Interviewer: The target is an iron-containing redox enzyme family protein from Actinomycetes bacterium.

Target sequence: MDTTTLIETNRLLDHPFYRRWEEGKLEEGELSSYAAQYRYFEAQLPEFLTALSALVVDRDAQALVDANLADEVDGPETHLALFDRFARAVDAPDEALSPAMATLVNTYKEAIANKDSSFALGVLAGYEVQAAEVAATKGEGLAAHYGVTGEGLSFWNLHAEVEQDHAAWTLSASASCDTEQFIKGARASSSAWWGFLDEREALHAA

Starting minibinder: SDARKAYIQFWIDKNEDKVAALIAKKAENEEEMAASGSDEEVAELEEENEAITLMIELFQMAIKYLRKKLAE

Structure prediction before any mutation:
Amino acid sequence: MDTTTLIETNRLLDHPFYRRWEEGKLEEGELSSYAAQYRYFEAQLPEFLTALSALVVDRDAQALVDANLADEVDGPETHLALFDRFARAVDAPDEALSPAMATLVNTYKEAIANKDSSFALGVLAGYEVQAAEVAATKGEGLAAHYGVTGEGLSFWNLHAEVEQDHAAWTLSASASCDTEQFIKGARASSSAWWGFLDEREALHAA
Amino acid sequence: SDARKAYIQFWIDKNEDKVAALIAKKAENEEEMAASGSDEEVAELEEENEAITLMIELFQMAIKYLRKKLAE
Repeated sequence: MDTTTLIETNRLLDHPFYRRWEEGKLEEGELSSYAAQYRYFEAQLPEFLTALSALVVDRDAQALVDANLADEVDGPETHLALFDRFARAVDAPDEALSPAMATLVNTYKEAIANKDSSFALGVLAGYEVQAAEVAATKGEGLAAHYGVTGEGLSFWNLHAEVEQDHAAWTLSASASCDTEQFIKGARASSSAWWGFLDEREALHAA
Repeated sequence: SDARKAYIQFWIDKNEDKVAALIAKKAENEEEMAASGSDEEVAELEEENEAITLMIELFQMAIKYLRKKLAE
């Protein structure tokens, strides 16, 4: 068994919802609702990274987590602010937290409450190792098929560029991790993200 | 800068050390499986080696990216 087998089981770009995104087949309300829900994840990420930094005892690894956090909040615009430009471009409504997004956010929160840094670094890595490719294909699809231009693409374009850094930082910070706990965490987050896309797809079918 | 390149190289070395340790552990587990008379022990070692293999690939991906950054 190899890395591609685990990632391919939860490779988000293979999910029907993201395939329809790339093919121009999403309805307008699907993008709006996706943006409203994804915002819950984006909004909680700085709190997660702050708490994760506190769990990572090795100072060199902690600095990598801190660099990730700094990218999210210390630039001329926060990544949440960039996301809100996308959300406005697709007319994202105010929506209550969905069951699948609640599960996803709680996966990150429970990783912190568990206080196992290997597991928590794994939770971060499960999405981050995919994030640059996801961002690139989502940005391309938005521009090609759904009329999103200019500042509405900034979140996705920036993340297509920087998320390889974040993945490398997270993996490097995990060099001293317990292997089984790290992989268990990565499976937990990648499965929760797949479940979010399942929810999006199920709502379309209803 | 020289400081930037030294920092990137520090992390390349850390990731390479992890990969080397994982490869050695995988080989040790394979020797234990070959010597074992317990089906349960073999199954546990196989499961550990599956996780180790995944870790090796992830860290090799990180090393490849960091080497690209170093060359810039």

Every structure and outcome here is predicted; nothing is measured.

The first round changes the binder's F to A at position 59. Stronger binder, weaker binder, or no change?

Designer: Much weaker, by prediction. Binder F59 rests against target L171, S174 and A175, whereas alanine makes no lasting contact and probably leaves a gap. The starting design remains the parent, the best so far, on which the next round builds.

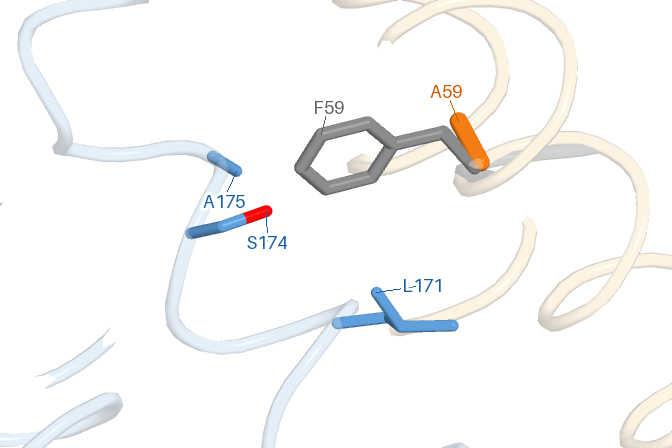
F to A at position 59, with the old side chain gray, the new one orange, and target L171, S174 and A175 blue. In every panel, a dashed line is a polar contact in that particular model; the text goes by what most predictions agree on, which may be fewer bonds.

Interviewer: True or false: E to Y at position 50 would favor binding.

Designer: False; predicted binding is about the same. Neither side chain steadily engages the target here, so the parent stays.

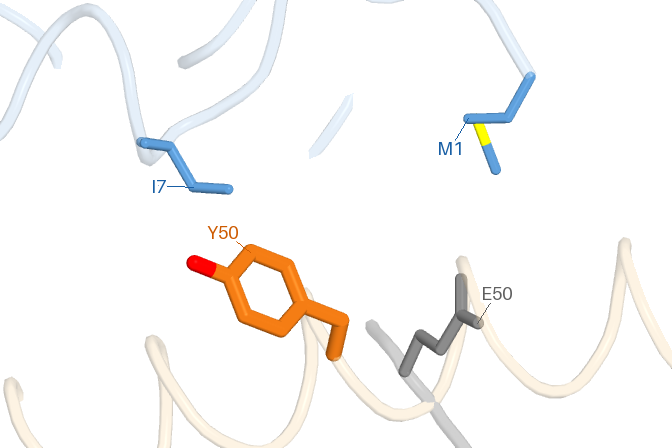
E to Y at position 50, with target M1 and I7.

Interviewer: Do E to A at position 48 and Y to T at position 65 compromise binding?

Designer: No, they are a predicted improvement and make the new parent. Neither residue at 48 holds a contact. Threonine keeps target A168 but gives up Q164 and the hydrogen bond to D165. Meanwhile, binder Y7 and W11 gain target W169, and binder A62 gains target A168. That packing may explain the gain, but neither substitution can be credited alone.

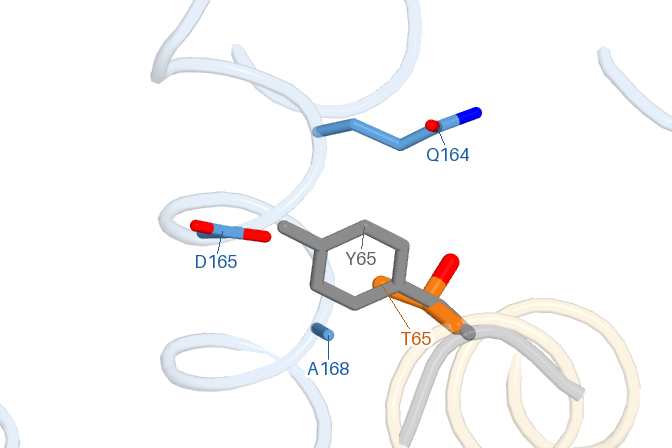
Y to T at position 65, with target Q164, D165 and A168.

Interviewer: Does E to P at position 57 reduce binding?

Designer: No, modelled binding holds, although proline often strains helices. Neither residue has a steady target partner at this second-helix position. The parent is unchanged.

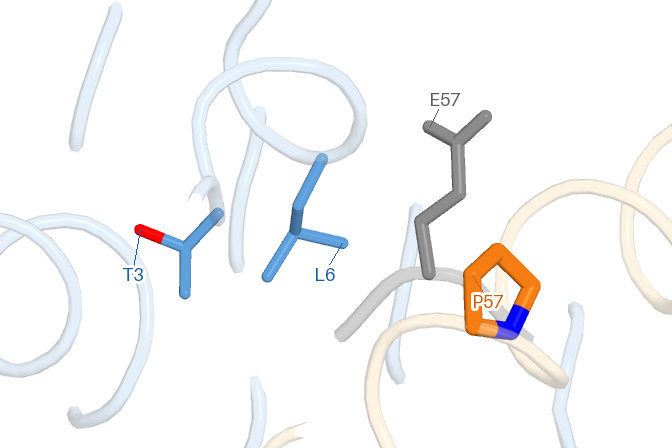
E to P at position 57, with target T3 and L6.

Interviewer: Does N to L at position 15 make a weaker binder?

Designer: No, a stronger one is predicted, and the substitution is kept. This first-helix position loses its hydrogen bond to target S172 but still packs there, while binder Y7 gains target L64. Leucine may help because it favors helices and is easier to bury than asparagine.

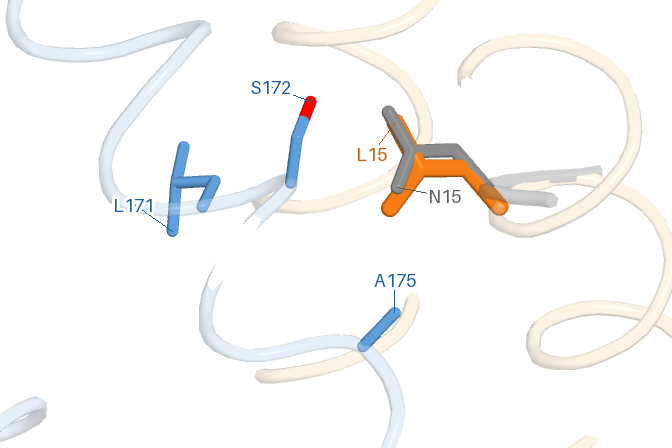
N to L at position 15, with target L171, S172 and A175.

Interviewer: Would L to Y at position 54 mature affinity?

Designer: No, it erodes predicted affinity. Binder L54 lies against target L6 and I183; tyrosine keeps I183 but trades L6 for I7. The ring may be too bulky for this hydrophobic patch, and leucine stays.

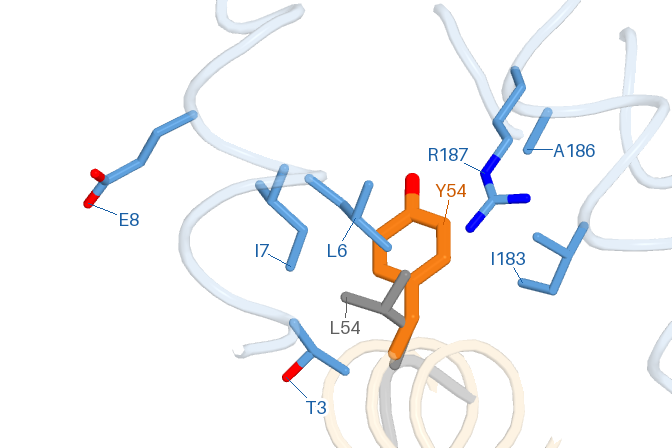
L to Y at position 54, with target L6, I7 and I183.

Interviewer: How would you sort L to V at position 58 with K to I at position 64: stronger, weaker, or unchanged?

Designer: Weaker, as computed, so both are dropped. Valine keeps target L171 but no longer reaches L6, and position 64 stays off the interface. Lost reach is a plausible cause, though the pair doesn't isolate it.

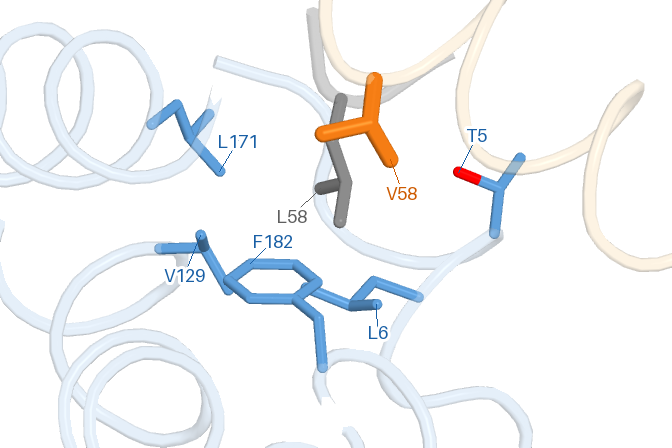
L to V at position 58, with target L6 and L171.

Interviewer: True or false: D to E at position 2 with E to Q at position 46 would favor binding.

Designer: False; binding is expected to be essentially unaffected. Neither position engages the target before or after, and the parent stands.

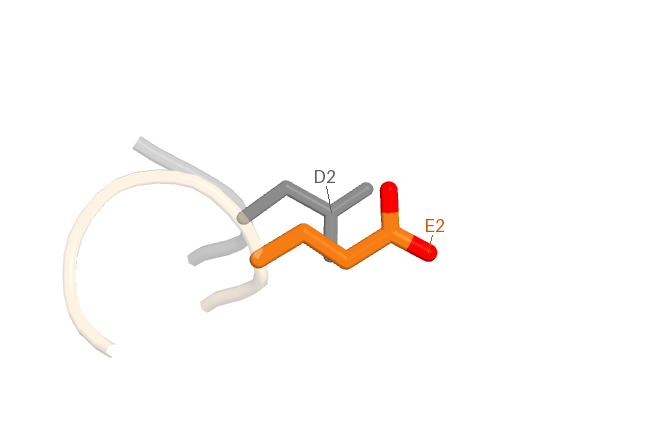
D to E at position 2, with no target residue close enough to draw.

Interviewer: Does L to V at position 54 compromise binding?

Designer: No, it roughly matches the parent in the predictions, without replacing it. Valine retains target L6 and I183 and adds T5, so a smaller aliphatic side chain seems sufficient.

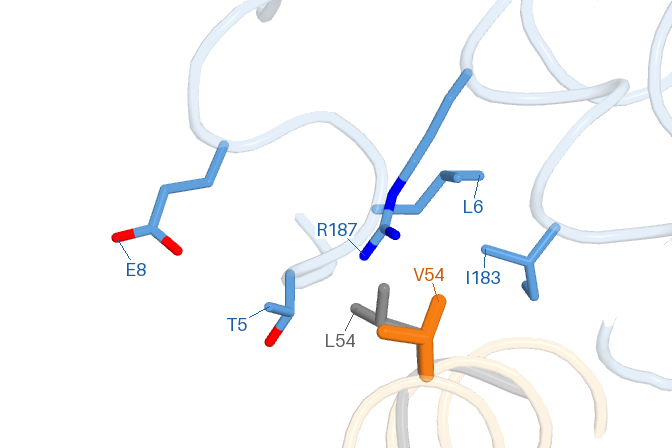
L to V at position 54, with target T5, L6 and I183.

Interviewer: Do L to S at position 54, L to T at position 58 and L to P at position 66 reduce binding?

Designer: Yes, predicted binding falls sharply, and all are discarded. The leucines cover target L6, A168, W169, L171 and I183. Without them the binder docks differently, its S54 and T58 hydrogen bonding to target K109 and its P66 out of contact. Lost hydrophobic packing and a strained helix could both contribute.

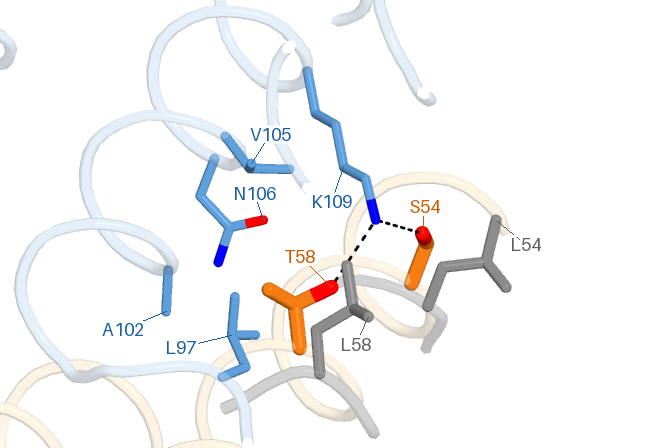
L to T at position 58 and L to S at position 54, with the old binder overlaid on the new pose beside target A102, N106 and K109.

Interviewer: Do F to N at position 10, K to R at position 18 and A to M at position 62 weaken the binder?

Designer: Yes, it is predicted to be far weaker, so the parent stays. The original residues meet target D60 from position 10, A175 from 18, and A168 and L171 from 62. The variant cannot be placed reliably, so crowding by methionine or loss of the ring are only guesses.

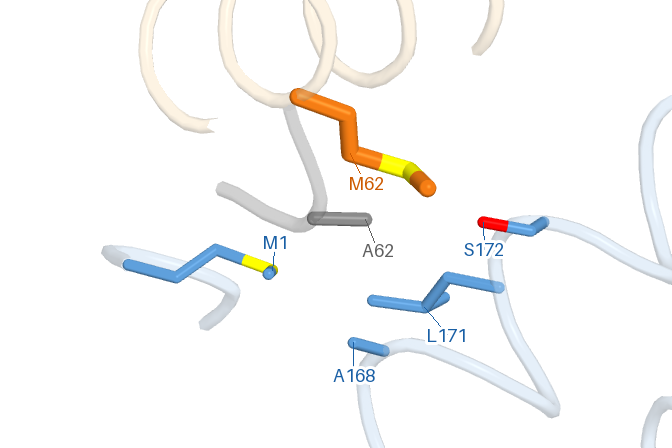
A to M at position 62, with target A168, L171 and S172.

Interviewer: Would I to F at position 8 count as affinity maturation?

Designer: No, computed affinity erodes, and isoleucine stays. Binder I8 leans on target W169, while phenylalanine finds no steady partner. Its flat ring probably fits that spot poorly.

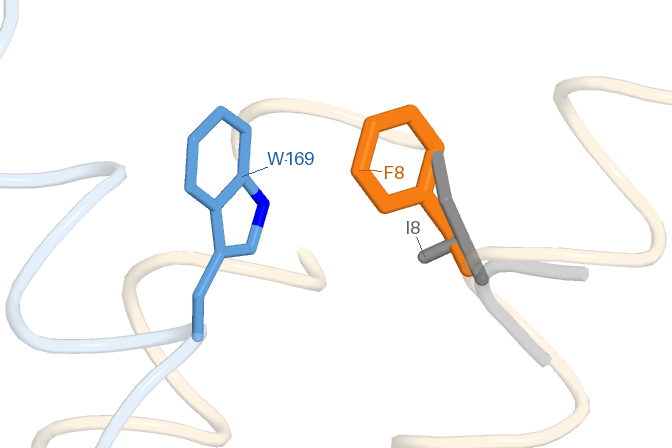
I to F at position 8, with target W169.

Interviewer: Stronger, weaker, or no change for Y to F at position 7 with L to W at position 54?

Designer: Weaker in the predictions; neither is kept. Binder F7 retains target L64 but loses W169. Tryptophan keeps target L6 and I183, adding A186 and a hydrogen bond to the L6 backbone. Excess bulk would fit the tyrosine and valine results at 54, but either substitution could be responsible.

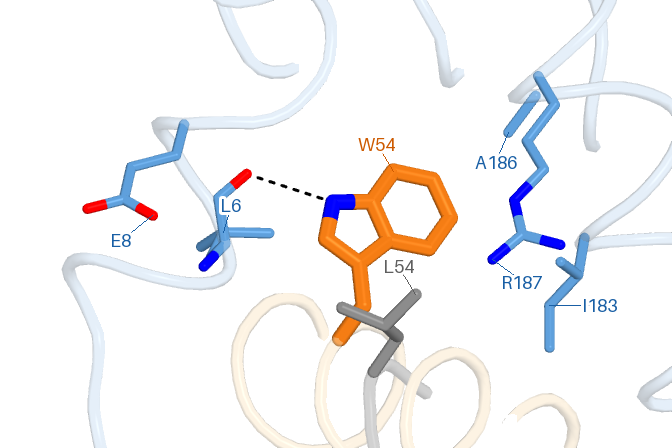
L to W at position 54, with target L6, I183 and A186.

Interviewer: True or false: I to V at position 8, A to E at position 51 and E to L at position 57 would favor binding.

Designer: False; they are predicted to disfavor it and are dropped. Binder E51 gains a salt bridge to target R187, and binder L57 settles against target L6, but valine loses target W169. That loss, or placing a charge against target I183, may outweigh the gains.

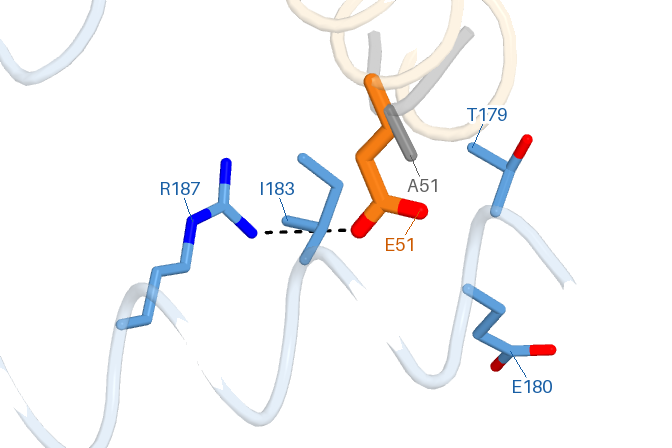
A to E at position 51, with target E180, I183 and R187.

Interviewer: Do M to H at position 55, T to Y at position 65 and R to K at position 67 compromise binding?

Designer: No, modelled binding improves, and this becomes the parent. Histidine keeps methionine's packing against target T179 and F182, adds I183, and hydrogen bonds to S174 and T179. A polar ring seems suited to this mix of hydroxyls and hydrophobic groups. Restored binder Y65 regains target Q164 and the D165 hydrogen bond, while position 67 remains out of contact. The credit belongs to the set.

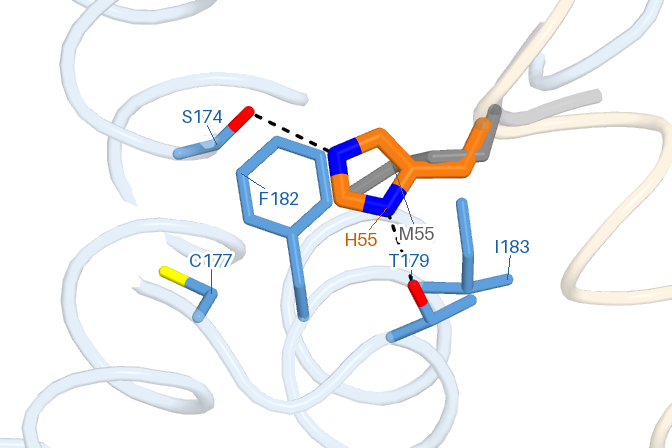
M to H at position 55, with target S174, T179, F182 and I183.

Interviewer: Do L to I at position 15, H to Q at position 55 and E to Q at position 57 reduce binding?

Designer: No, predicted binding holds, and the parent stays. Isoleucine still meets target S172. Binder Q55 keeps much of the packing and the hydrogen bond to target S174, though not the one to T179. Binder Q57 only grazes target T5, where glutamate packs.

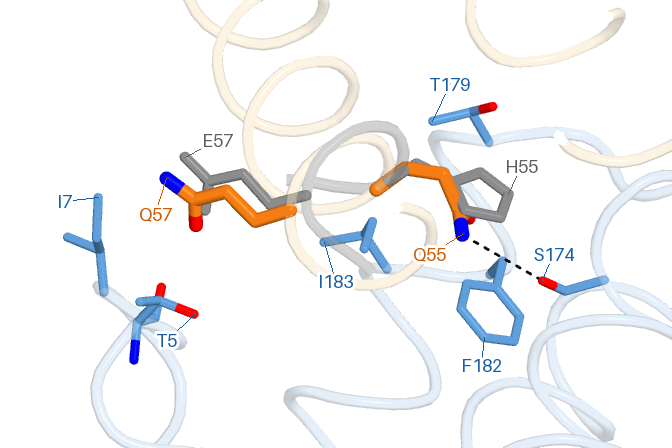
H to Q at position 55 and E to Q at position 57, with target T5, S174 and T179.

Interviewer: Do A to S at position 48, Y to F at position 65 and K to R at position 69 make a weaker binder?

Designer: Yes, far weaker by prediction, and none is kept. Serine loses a glancing contact with target E180, and phenylalanine lacks the hydroxyl that bonds to target D165. The binder shifts, setting that ring against target M1, A167, A168 and L171. Arginine's new salt bridges to target E161 and D165 apparently don't compensate. The hydroxyl alone may not explain this, since an earlier parent with T65 also lacks that bond.

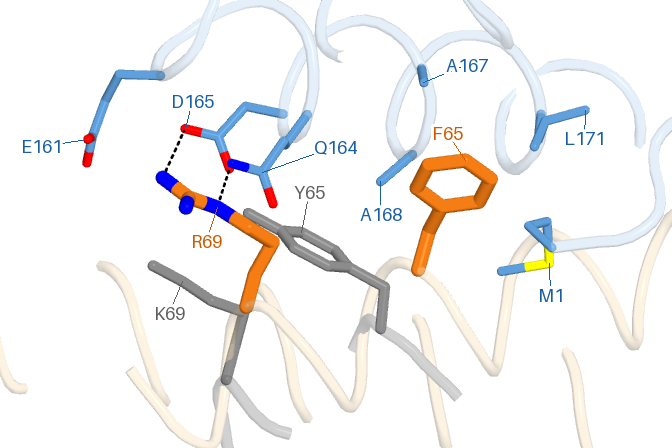
Y to F at position 65 and K to R at position 69, with target E161, D165, A168 and L171.

Interviewer: Which design is best overall?

Designer: The parent from round fifteen, predicted to bind far better than the start, with a confidently modelled interface. It carries N to L at position 15, E to A at position 48, M to H at position 55 and R to K at position 67.

Final sequence: SDARKAYIQFWIDKLEDKVAALIAKKAENEEEMAASGSDEEVAELEEANEAITLHIELFQMAIKYLKKKLAE

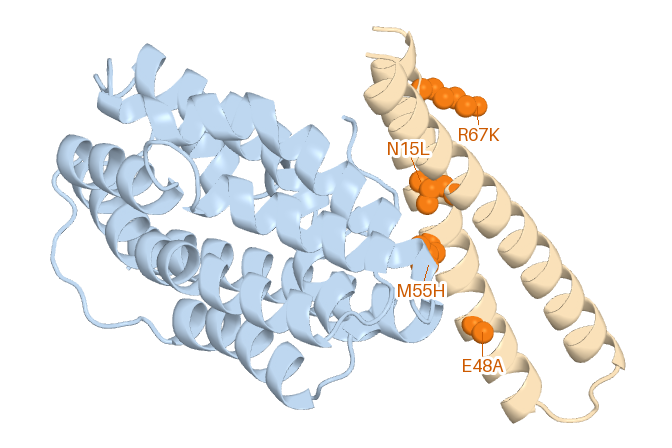
The final complex, with the target pale blue, the binder pale orange, and side chains that differ from the start as orange spheres.

Interviewer: What does this target want from a binder?

Designer: The predictions favor a hydrophobic face on the binder's second helix: leucine or valine at 54 against target L6 and I183, leucine at 58 spanning target L6 and L171, and phenylalanine at 59 over target S174 and A175. Alongside, they favor histidine or glutamine at 55 for target S174, probably a small residue at 62, and tyrosine or threonine at 65 near target A168.

On the first helix, they favor isoleucine at 8, and leucine or isoleucine at 15 against target S172. Binder F10 and W11 cover target D60, while binder K14 and E50 form salt bridges with target D60 and R187, respectively.

They disfavor alanine at 59, rings at 8 or 54 and, judging from combined substitutions, shortening 58 or making the hydrophobic face polar. An added salt bridge is no assurance of better predicted binding when packing is lost elsewhere.